Computed binding of antibody Fv designs to a sigma-70 family RNA polymerase sigma factor

Target, a sigma-70 family RNA polymerase sigma factor from Cytobacillus oceanisediminis (possibly one domain of it): MESFEQVAAQYEPMIHQIIRSLSIYKNQEEYFQIALIRLWEAWNLFDHTQGKFLTFAYTIVKQKLIDELRKTRMQKNSTCHPE

Starting binder, an antibody Fv with heavy (VH) and light (VL) chains: VH: EVQLQESGPSLVKPSQTLSLTCSVTGDSVTSNIWSWIRKFPGNKLEYMGYINFSGTTYYHPSLKSRISITRDTSKNQYYLQLNSVTTEDTATYYCASKVGAVWGAGTTVTVSS VL: DIVLTQSPATLSVTPGDSVSLSCRASQSVYNILHWYQQKSHESPRLLIKYATSLTSGIPSRFSGSGSGTDFTLSINSVETEDFGMYFCQQGNDLPLTFGGGTKLEIK

Predicted starting complex, target first:
């Protein structure tokens, strides 16, 4: 029944809290869009009768953003390969 | 209830463009993330790409030079266009929600001279 | 790309047997791994979401376990309607990828 726009608005504060908790100061809009897609996936698949959506969504969104941070750090730390 | 139905040609010649339509009922094409997935002979599945609720697309890197996913909100449809096909593009093509909760029936496309 | 390796490729069983199907990921996908069933001439059907959560309408003889890189789909007491292909799919990282599938067939 709820539209994605309504779900996104409801959980937007959670996404901003996660971004702040991970000290993401650059490219925040990119991380927000990544989080939003993960949130939408969770909202569509989560069995709302089996638990609390907020706790589930928080965990998997945070995991995704941590993973994306690690990719960024690996790119910055990679050595030059002259081949 | 959300339903997806693929339509398009069953036979396409090499080097031509494959064009498929997914008709969406029971949901708006702008209210979900919609994908194209194909199954090759031999039961291998490939996630080709998707169009999200804002209209932004993602394409599998191996296809990005020749794939296009678009939508038409007035017809409540989204589309696959795959350019420069070869016999290796012979597959059953599915439209589906990104998370795979809803799938179309599939349409088999053969690429042959 | 995250590679999902399913084993065995084919599993021949008699109805009433209990079976386990394996899916191994080349790197962690956390719990963002889904299982699909595809019977002949049908589209895939989502069985298990997030490694362990049974989709509504799927019989309770199906269950999933695992996290990280090692995942298992279990069928307790296989029924004749269960024969077909089973695929795992990771939703954690782009490109989204499927396993090669396990064919469950009658012995």

Sigma factors guide bacterial RNA polymerase to promoters. The site is mostly helical, with a short loop at Phe46 and Asp47. It combines a nonpolar surface (Phe4, Ile34, Leu36, Ile37, Trp40, Leu45, Phe56, Ile60) with charged residues (Glu5, Arg38, Glu41, Lys64, Asp67, Glu68, Lys71). Binder residues carry the prefix H: or L:, target residues carry none, and numbering is sequential along each chain. All of this is computational: a model builds each complex and judges its interface, and no binding has been measured.

In the starting design, the heavy chain covers Phe4, Ile37 and Trp40, while the light chain reaches Leu45, Phe56 and the charged residues around Arg38 and Lys64. This is the first working design. Each design below is compared with the working design of its moment.

The first design carries H:Tyr50Thr in CDR-H2, where the tyrosine only grazes Ile37. The mutation is predicted to impair binding strongly, and the working design is unchanged. The model finds no reliable placement for the variant, so no new contacts can be read. Threonine is smaller and lacks the aromatic ring, but so slight a contact does not explain so large a loss.

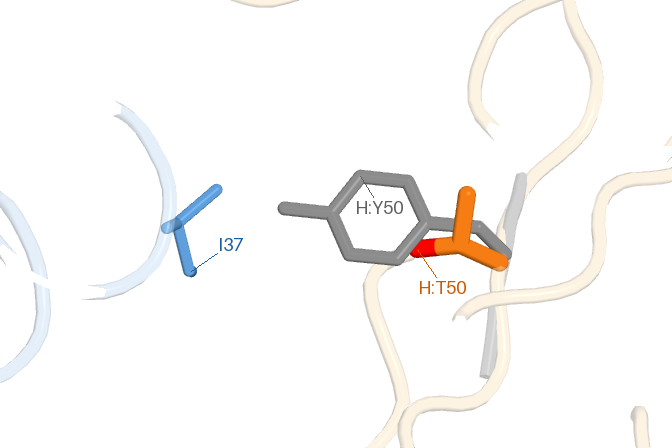
H:Tyr50Thr laid onto the earlier design's pose, with the old side chain in gray, the new one in orange and target residue Ile37 in blue. Each close-up shows one of several predicted models, with close polar atoms joined by dashes; some don't hold up in repeat predictions, and the text doesn't count them.

The next design carries L:Asn92Glu in CDR-L3. Asn92 sits between Arg38 and Lys64, hydrogen-bonding to both through its backbone and to Arg38 through its side chain as well. The modelled interface deteriorates greatly, and the mutation is dropped. Again the complex is not placed with confidence. A negative charge might be expected to suit two basic neighbors, so charge does not explain the result; the longer side chain may disturb the close backbone contacts.

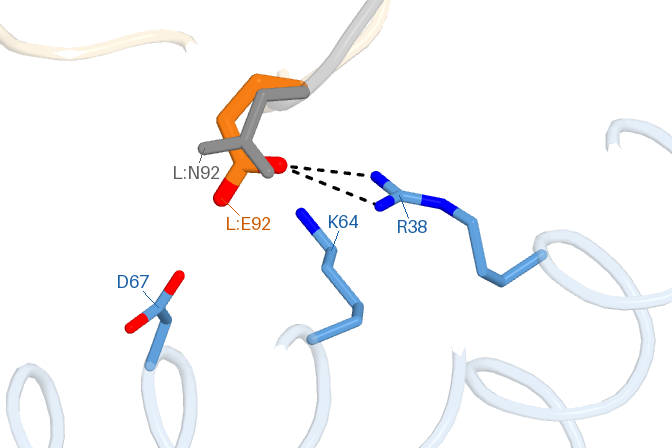
Close-up of L:Asn92Glu with target residues Arg38, Lys64 and Asp67.

L:Tyr30Lys changes CDR-L1, where the tyrosine lies against Gln63 and Asp67. This design is predicted to bind far worse, so Tyr30 stays. No dependable pose emerges from which to read the lysine's contacts. Lysine could in principle pair with Asp67, but it gives up the tyrosine's broad aromatic surface, which may matter more here.

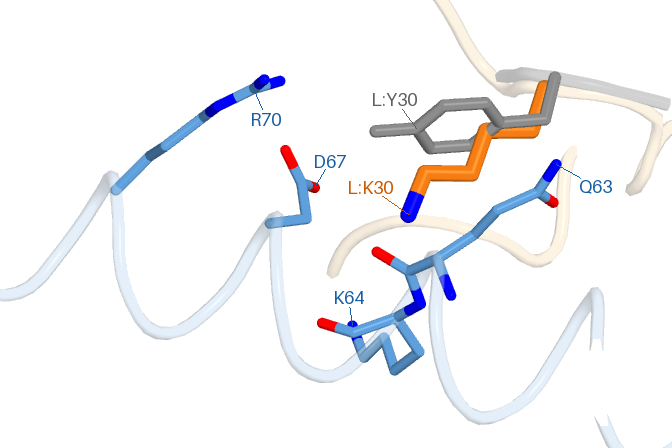
L:Tyr30Lys laid onto the earlier design's pose, with target residues Gln63, Lys64, Asp67 and Arg70.

In the following design, H:Phe53Leu alters the CDR-H2 residue that packs against Phe4. The mutation is predicted to impair binding by a large margin and is not kept. The model cannot say with confidence where the variant sits. Leucine is still nonpolar, though smaller and without a ring, and the contact with Phe4 alone does not account for a drop of this size.

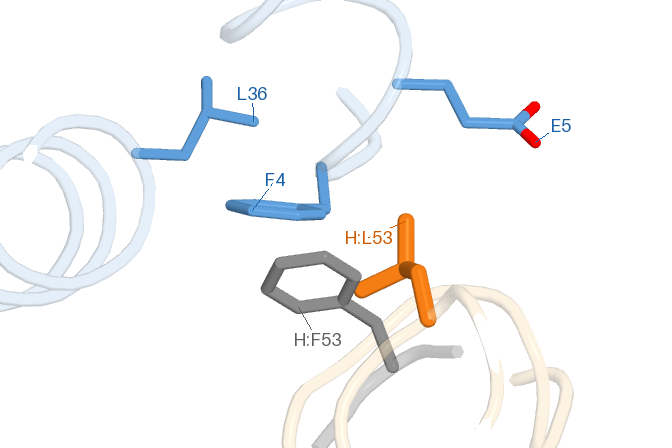
Close-up of H:Phe53Leu with target residues Phe4, Glu5 and Leu36.

Another design combines H:Tyr50Phe + H:Val99Tyr + L:Asn92Glu. Tyr50 grazes Ile37, Val99 in CDR-H3 packs on Glu41 and Leu45, and Asn92 holds its hydrogen bonds to Arg38 and Lys64. Together the mutations are predicted to make binding far worse, and none is carried forward. The new contacts remain unresolved. L:Asn92Glu brings a large predicted loss on its own, which may be enough to explain this one; the two heavy-chain mutations cannot be judged separately.

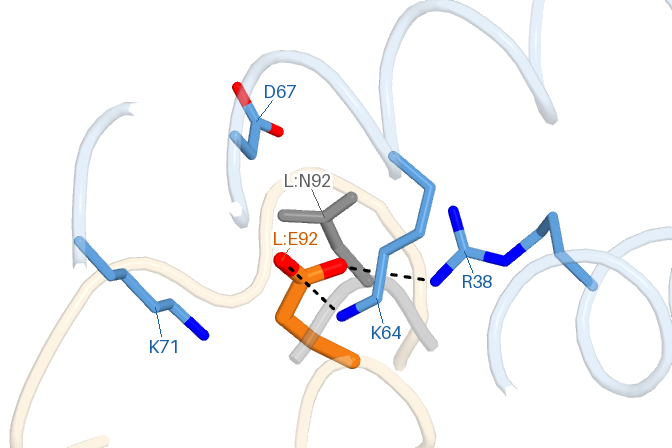
Close-up of L:Asn92Glu with target residues Arg38, Lys64, Asp67 and Lys71.

H:Val99Leu + L:Asn92Gly + L:Asp93Ile come next. Val99 and Asn92 have the contacts just described, while Asp93, also in CDR-L3, forms salt bridges with Lys64 and Lys71 despite lying near the like-charged Asp67 and Glu68. The modelled interface deteriorates severely, and the working design stands. No pose is trustworthy enough to show what replaces the old contacts. Isoleucine cannot form a salt bridge, so losing the charge at position 93 probably contributes, but the design does not separate the three effects.

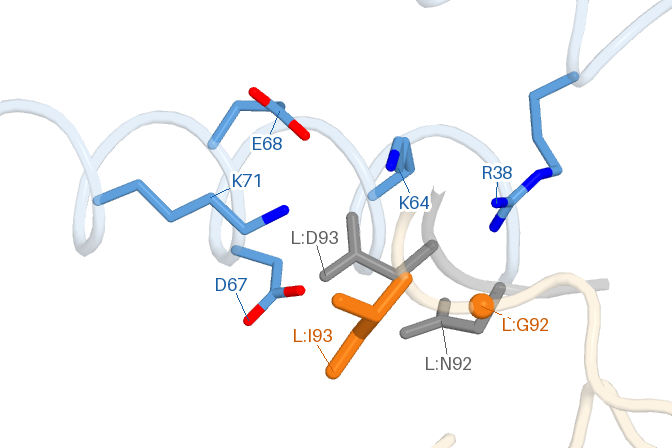
L:Asn92Gly and L:Asp93Ile laid onto the earlier design's pose, with target residues Arg38, Lys64, Asp67, Glu68 and Lys71.

H:Asn32Met changes a CDR-H1 residue that packs on Trp40. The design is predicted to bind worse, though the fall is less severe than in the designs before it, and Asn32 is retained. The position of the methionine is uncertain. A nonpolar side chain would seem compatible with tryptophan, so the packing contact does not explain the loss; the missing polar amide is one possible cause.

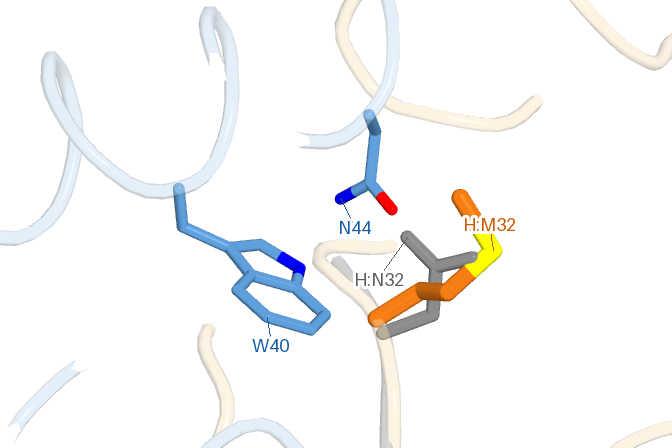
Close-up of H:Asn32Met with target residues Trp40 and Asn44.

The next design joins H:Ile33Phe + H:Phe53Trp + L:Tyr50Glu. Ile33 in CDR-H1 packs on Trp40, and Phe53 packs on Phe4. Tyr50 in CDR-L2 packs on Leu45 and Phe56, and its side chain hydrogen-bonds to the backbone of Glu41 and Ala42. The combination is predicted to impair binding greatly and is rejected. The model offers no firm placement. Glutamate puts a negative charge against a nonpolar patch close to Glu41, a plausible source of trouble, but the contributions cannot be told apart here.

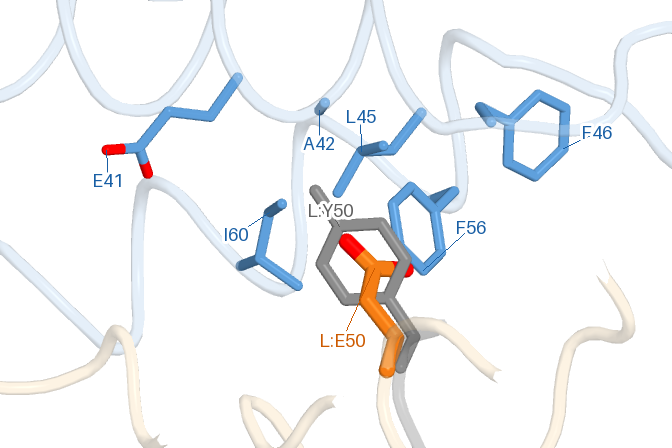
L:Tyr50Glu laid onto the earlier design's pose, with target residues Glu41, Ala42, Leu45, Phe46, Phe56 and Ile60.

H:Asn52Thr changes a CDR-H2 residue that has no steady contact with the target. The mutation is predicted to improve binding, and it enters the working design. Thr52 just reaches Ile37. Elsewhere, L:Ile32 moves its packing from Arg38 to Ile60, and L:Tyr50 loses its hydrogen bond to the backbone of Ala42. Threonine is less polar than asparagine, which may suit the surface near Ile37, although the new contact is slight.

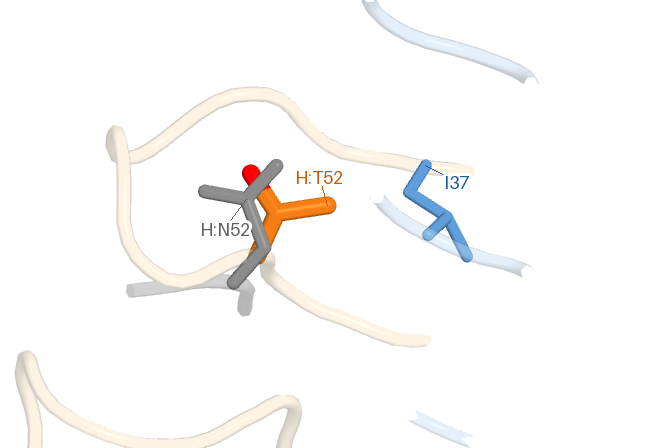
Close-up of H:Asn52Thr with target residue Ile37.

Built on that design, H:Lys98Met alters a CDR-H3 residue that packs on Ile37 and Glu41 and forms a salt bridge with Glu41. The modelled interface improves, and Met98 is kept. The methionine still packs on both residues, without the salt bridge, and the hydrogen bond from L:Tyr50 to the backbone of Ala42 returns. An uncharged, nonpolar side chain probably suits the neighborhood of Ile37 better, enough to outweigh the lost charge pair.

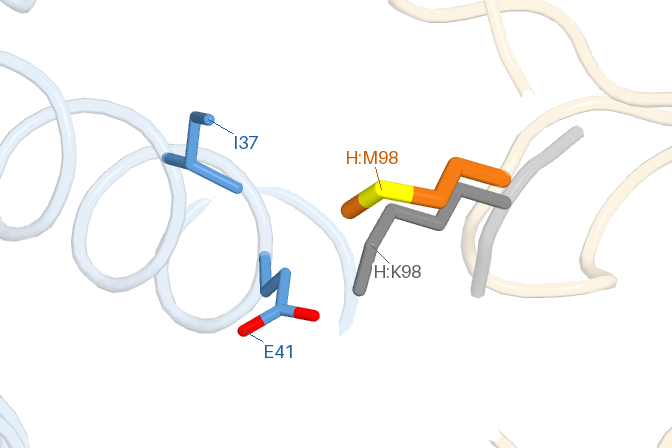
Close-up of H:Lys98Met with target residues Ile37 and Glu41.

H:Thr52Phe returns to CDR-H2, where the threonine lightly touches Ile37. This design is predicted to bind far worse, and Thr52 remains. The variant has no well-defined pose. Phenylalanine is nonpolar like its neighbor but much larger than threonine, so there may be too little room for it.

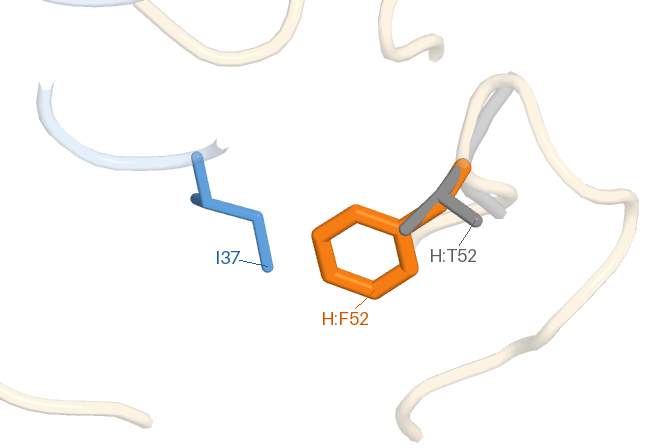
Close-up of H:Thr52Phe with target residue Ile37.

L:Leu96Tyr falls in CDR-L3, at a leucine without a steady target contact. The design is predicted to bind better, and Tyr96 joins the working design. The tyrosine hydrogen-bonds to Glu41, while the backbone hydrogen bond from L:Asn92 to Lys64 disappears. The likely benefit is a polar partner for Glu41, which leucine cannot provide.

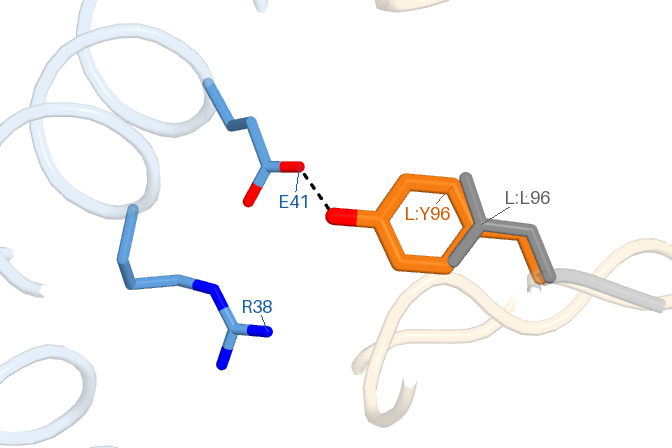
Close-up of L:Leu96Tyr with target residues Arg38 and Glu41.

H:Phe53Trp now appears alone, replacing the phenylalanine that packs on Phe4. Predicted binding is essentially unchanged, so Phe53 stays. The tryptophan packs on Phe4 and also on Leu36, Ile37 and Trp40. Its larger aromatic surface is accommodated, yet the wider contact brings no predicted advantage, and the contacts do not show why.

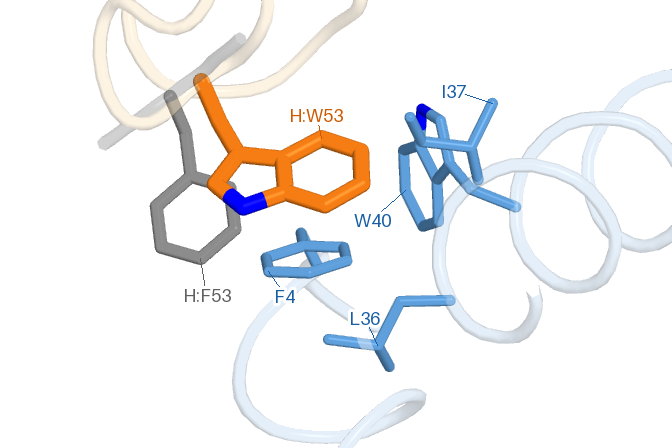
Close-up of H:Phe53Trp with target residues Phe4, Leu36, Ile37 and Trp40.

L:Tyr50Phe removes only a hydroxyl from the CDR-L2 residue that packs on Leu45 and Phe56. The mutation is predicted to impair binding strongly, and the tyrosine is kept. Phenylalanine packs on the same two residues, so the nonpolar contact survives. The hydroxyl is the sole difference between the side chains, and its ability to hydrogen-bond to the target backbone, as in the starting design, is the likely loss.

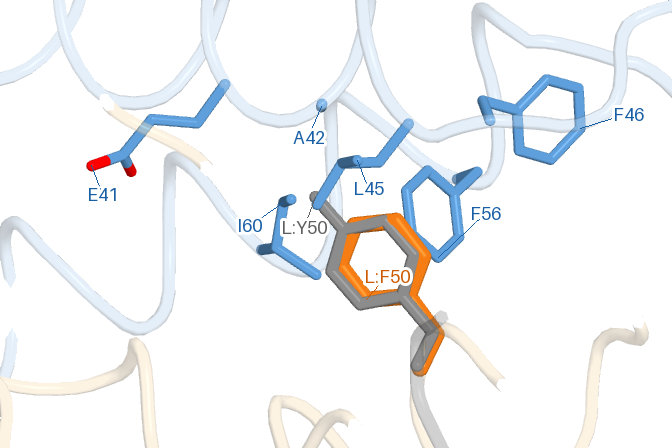
Close-up of L:Tyr50Phe with target residues Glu41, Ala42, Leu45, Phe46, Phe56 and Ile60.

With H:Phe53Gln, the residue packing on Phe4 becomes polar. The modelled interface stays about the same, and the working design keeps Phe53. Glutamine still packs on Phe4, and the backbone hydrogen bond from L:Asn92 to Lys64 reappears. Glutamine is long enough to maintain the contact, which may be why the aromatic ring is dispensable in this design.

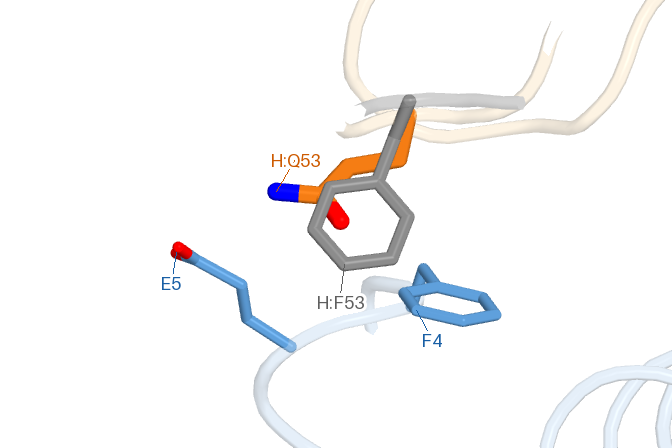
Close-up of H:Phe53Gln with target residues Phe4 and Glu5.

L:Tyr30Arg replaces the CDR-L1 tyrosine, which at this stage packs on Gln63 and hydrogen-bonds to Asp67. Little changes in predicted binding, and the mutation is not adopted. Arginine keeps the packing on Gln63 and forms a salt bridge with Asp67, but it lies near the like-charged Arg70. Meanwhile L:Asp93 loses its salt bridges with Lys64 and Lys71 and comes close to Asp67 instead of Glu68. The new charge pair is probably offset by those lost nearby.

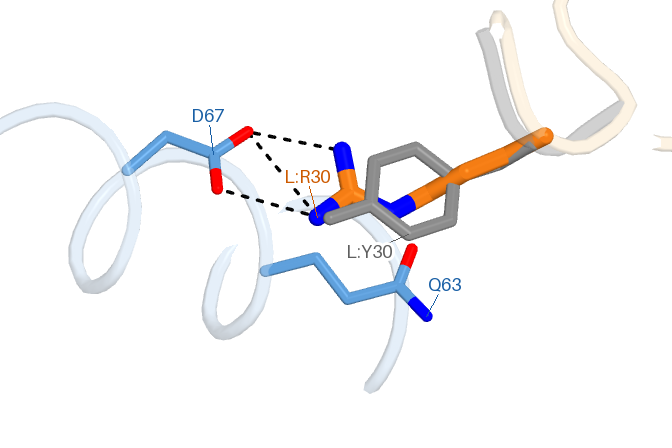
Close-up of L:Tyr30Arg with target residues Gln63 and Asp67.

The next design combines H:Tyr50Ile + H:Ala101Leu + L:Thr55Ser. Tyr50 packs on Ile37, whereas Ala101 in CDR-H3 and Thr55 in CDR-L2 have no steady target contact. The combination is predicted to improve binding, and all three mutations are carried forward. Leu101 packs on Leu45, while Ile50 and Ser55 make no steady contact. Around them, H:Ser31 hydrogen-bonds to Glu5, H:Thr52 packs on Ile37 and H:Phe53 adds Leu36; H:Met98 no longer packs on Ile37, and H:Val99 leaves Glu41 and Leu45. The pairing of two nonpolar leucines may help, but no variant isolates any of the three mutations.

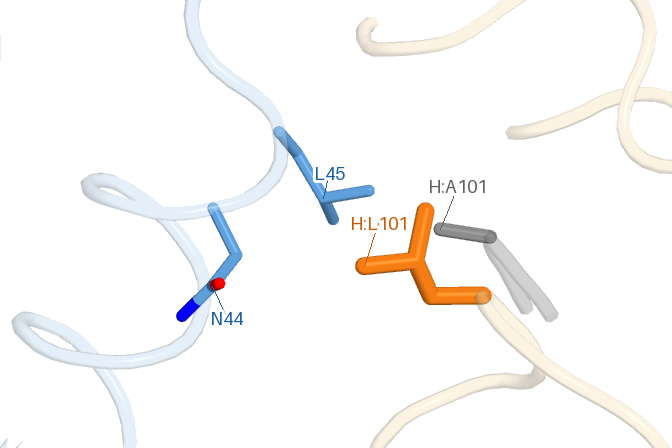
Close-up of H:Ala101Leu with target residues Asn44 and Leu45.

This last design is the best of the series and is predicted to bind far better than the starting one. It carries H:Tyr50Ile, H:Asn52Thr, H:Lys98Met, H:Ala101Leu, L:Thr55Ser and L:Leu96Tyr, and the model places its interface with confidence.

Best design, heavy and light chains: VH: EVQLQESGPSLVKPSQTLSLTCSVTGDSVTSNIWSWIRKFPGNKLEYMGIITFSGTTYYHPSLKSRISITRDTSKNQYYLQLNSVTTEDTATYYCASMVGLVWGAGTTVTVSS VL: DIVLTQSPATLSVTPGDSVSLSCRASQSVYNILHWYQQKSHESPRLLIKYATSLSSGIPSRFSGSGSGTDFTLSINSVETEDFGMYFCQQGNDLPYTFGGGTKLEIK

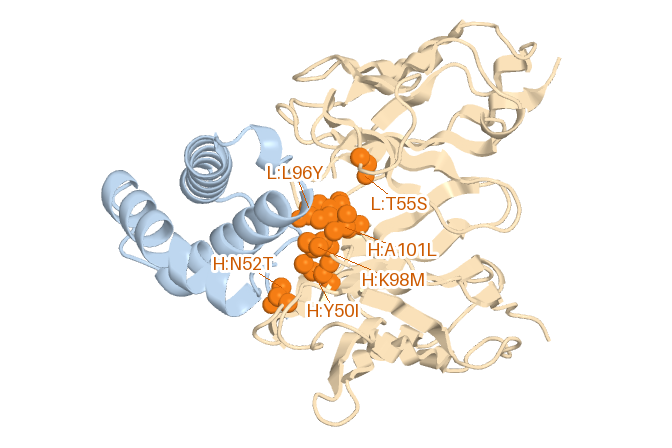
The whole final complex, with the target in pale blue, the binder in pale orange and the side chains that differ from the start shown as orange spheres.

On the heavy-chain side, the predictions favor a mostly nonpolar surface over Ile37, Trp40 and Leu45. Position H:52 favors a small side chain: threonine is preferred to asparagine, and phenylalanine is strongly disfavored. At H:98, methionine is preferred to lysine even though a salt bridge is lost. H:Asn32, which packs on and hydrogen-bonds to Trp40 in the best design, is better kept than changed to methionine. H:Phe53 tolerates tryptophan or glutamine in a later working design, but leucine fares badly in the starting one, so the rule there is unsettled. Leucine at H:101 is promising beside Leu45, though it is tested only in combination. H:50 is also unresolved: threonine alone is harmful in the starting design, while isoleucine is accepted later alongside other mutations.

The light chain needs more specific polar chemistry. L:Tyr50 appears to need both its ring, against Leu45 and Phe56, and its hydroxyl, for the target backbone; phenylalanine is not enough. Tyrosine at L:96 gives Glu41 a hydrogen-bonding partner. L:Asn92 is best left alone, since glutamate is strongly disfavored despite the basic residues nearby. An acidic residue at L:93 suits Lys64 and Lys71, although its replacement is tested only in company. At L:30, tyrosine serves well and arginine matches it in a later design, whereas lysine is poor in the starting one. What the predictions advise against is bulk at H:52, loss of the hydroxyl at L:50, and the assumption that an opposite charge near a charged target residue will always help.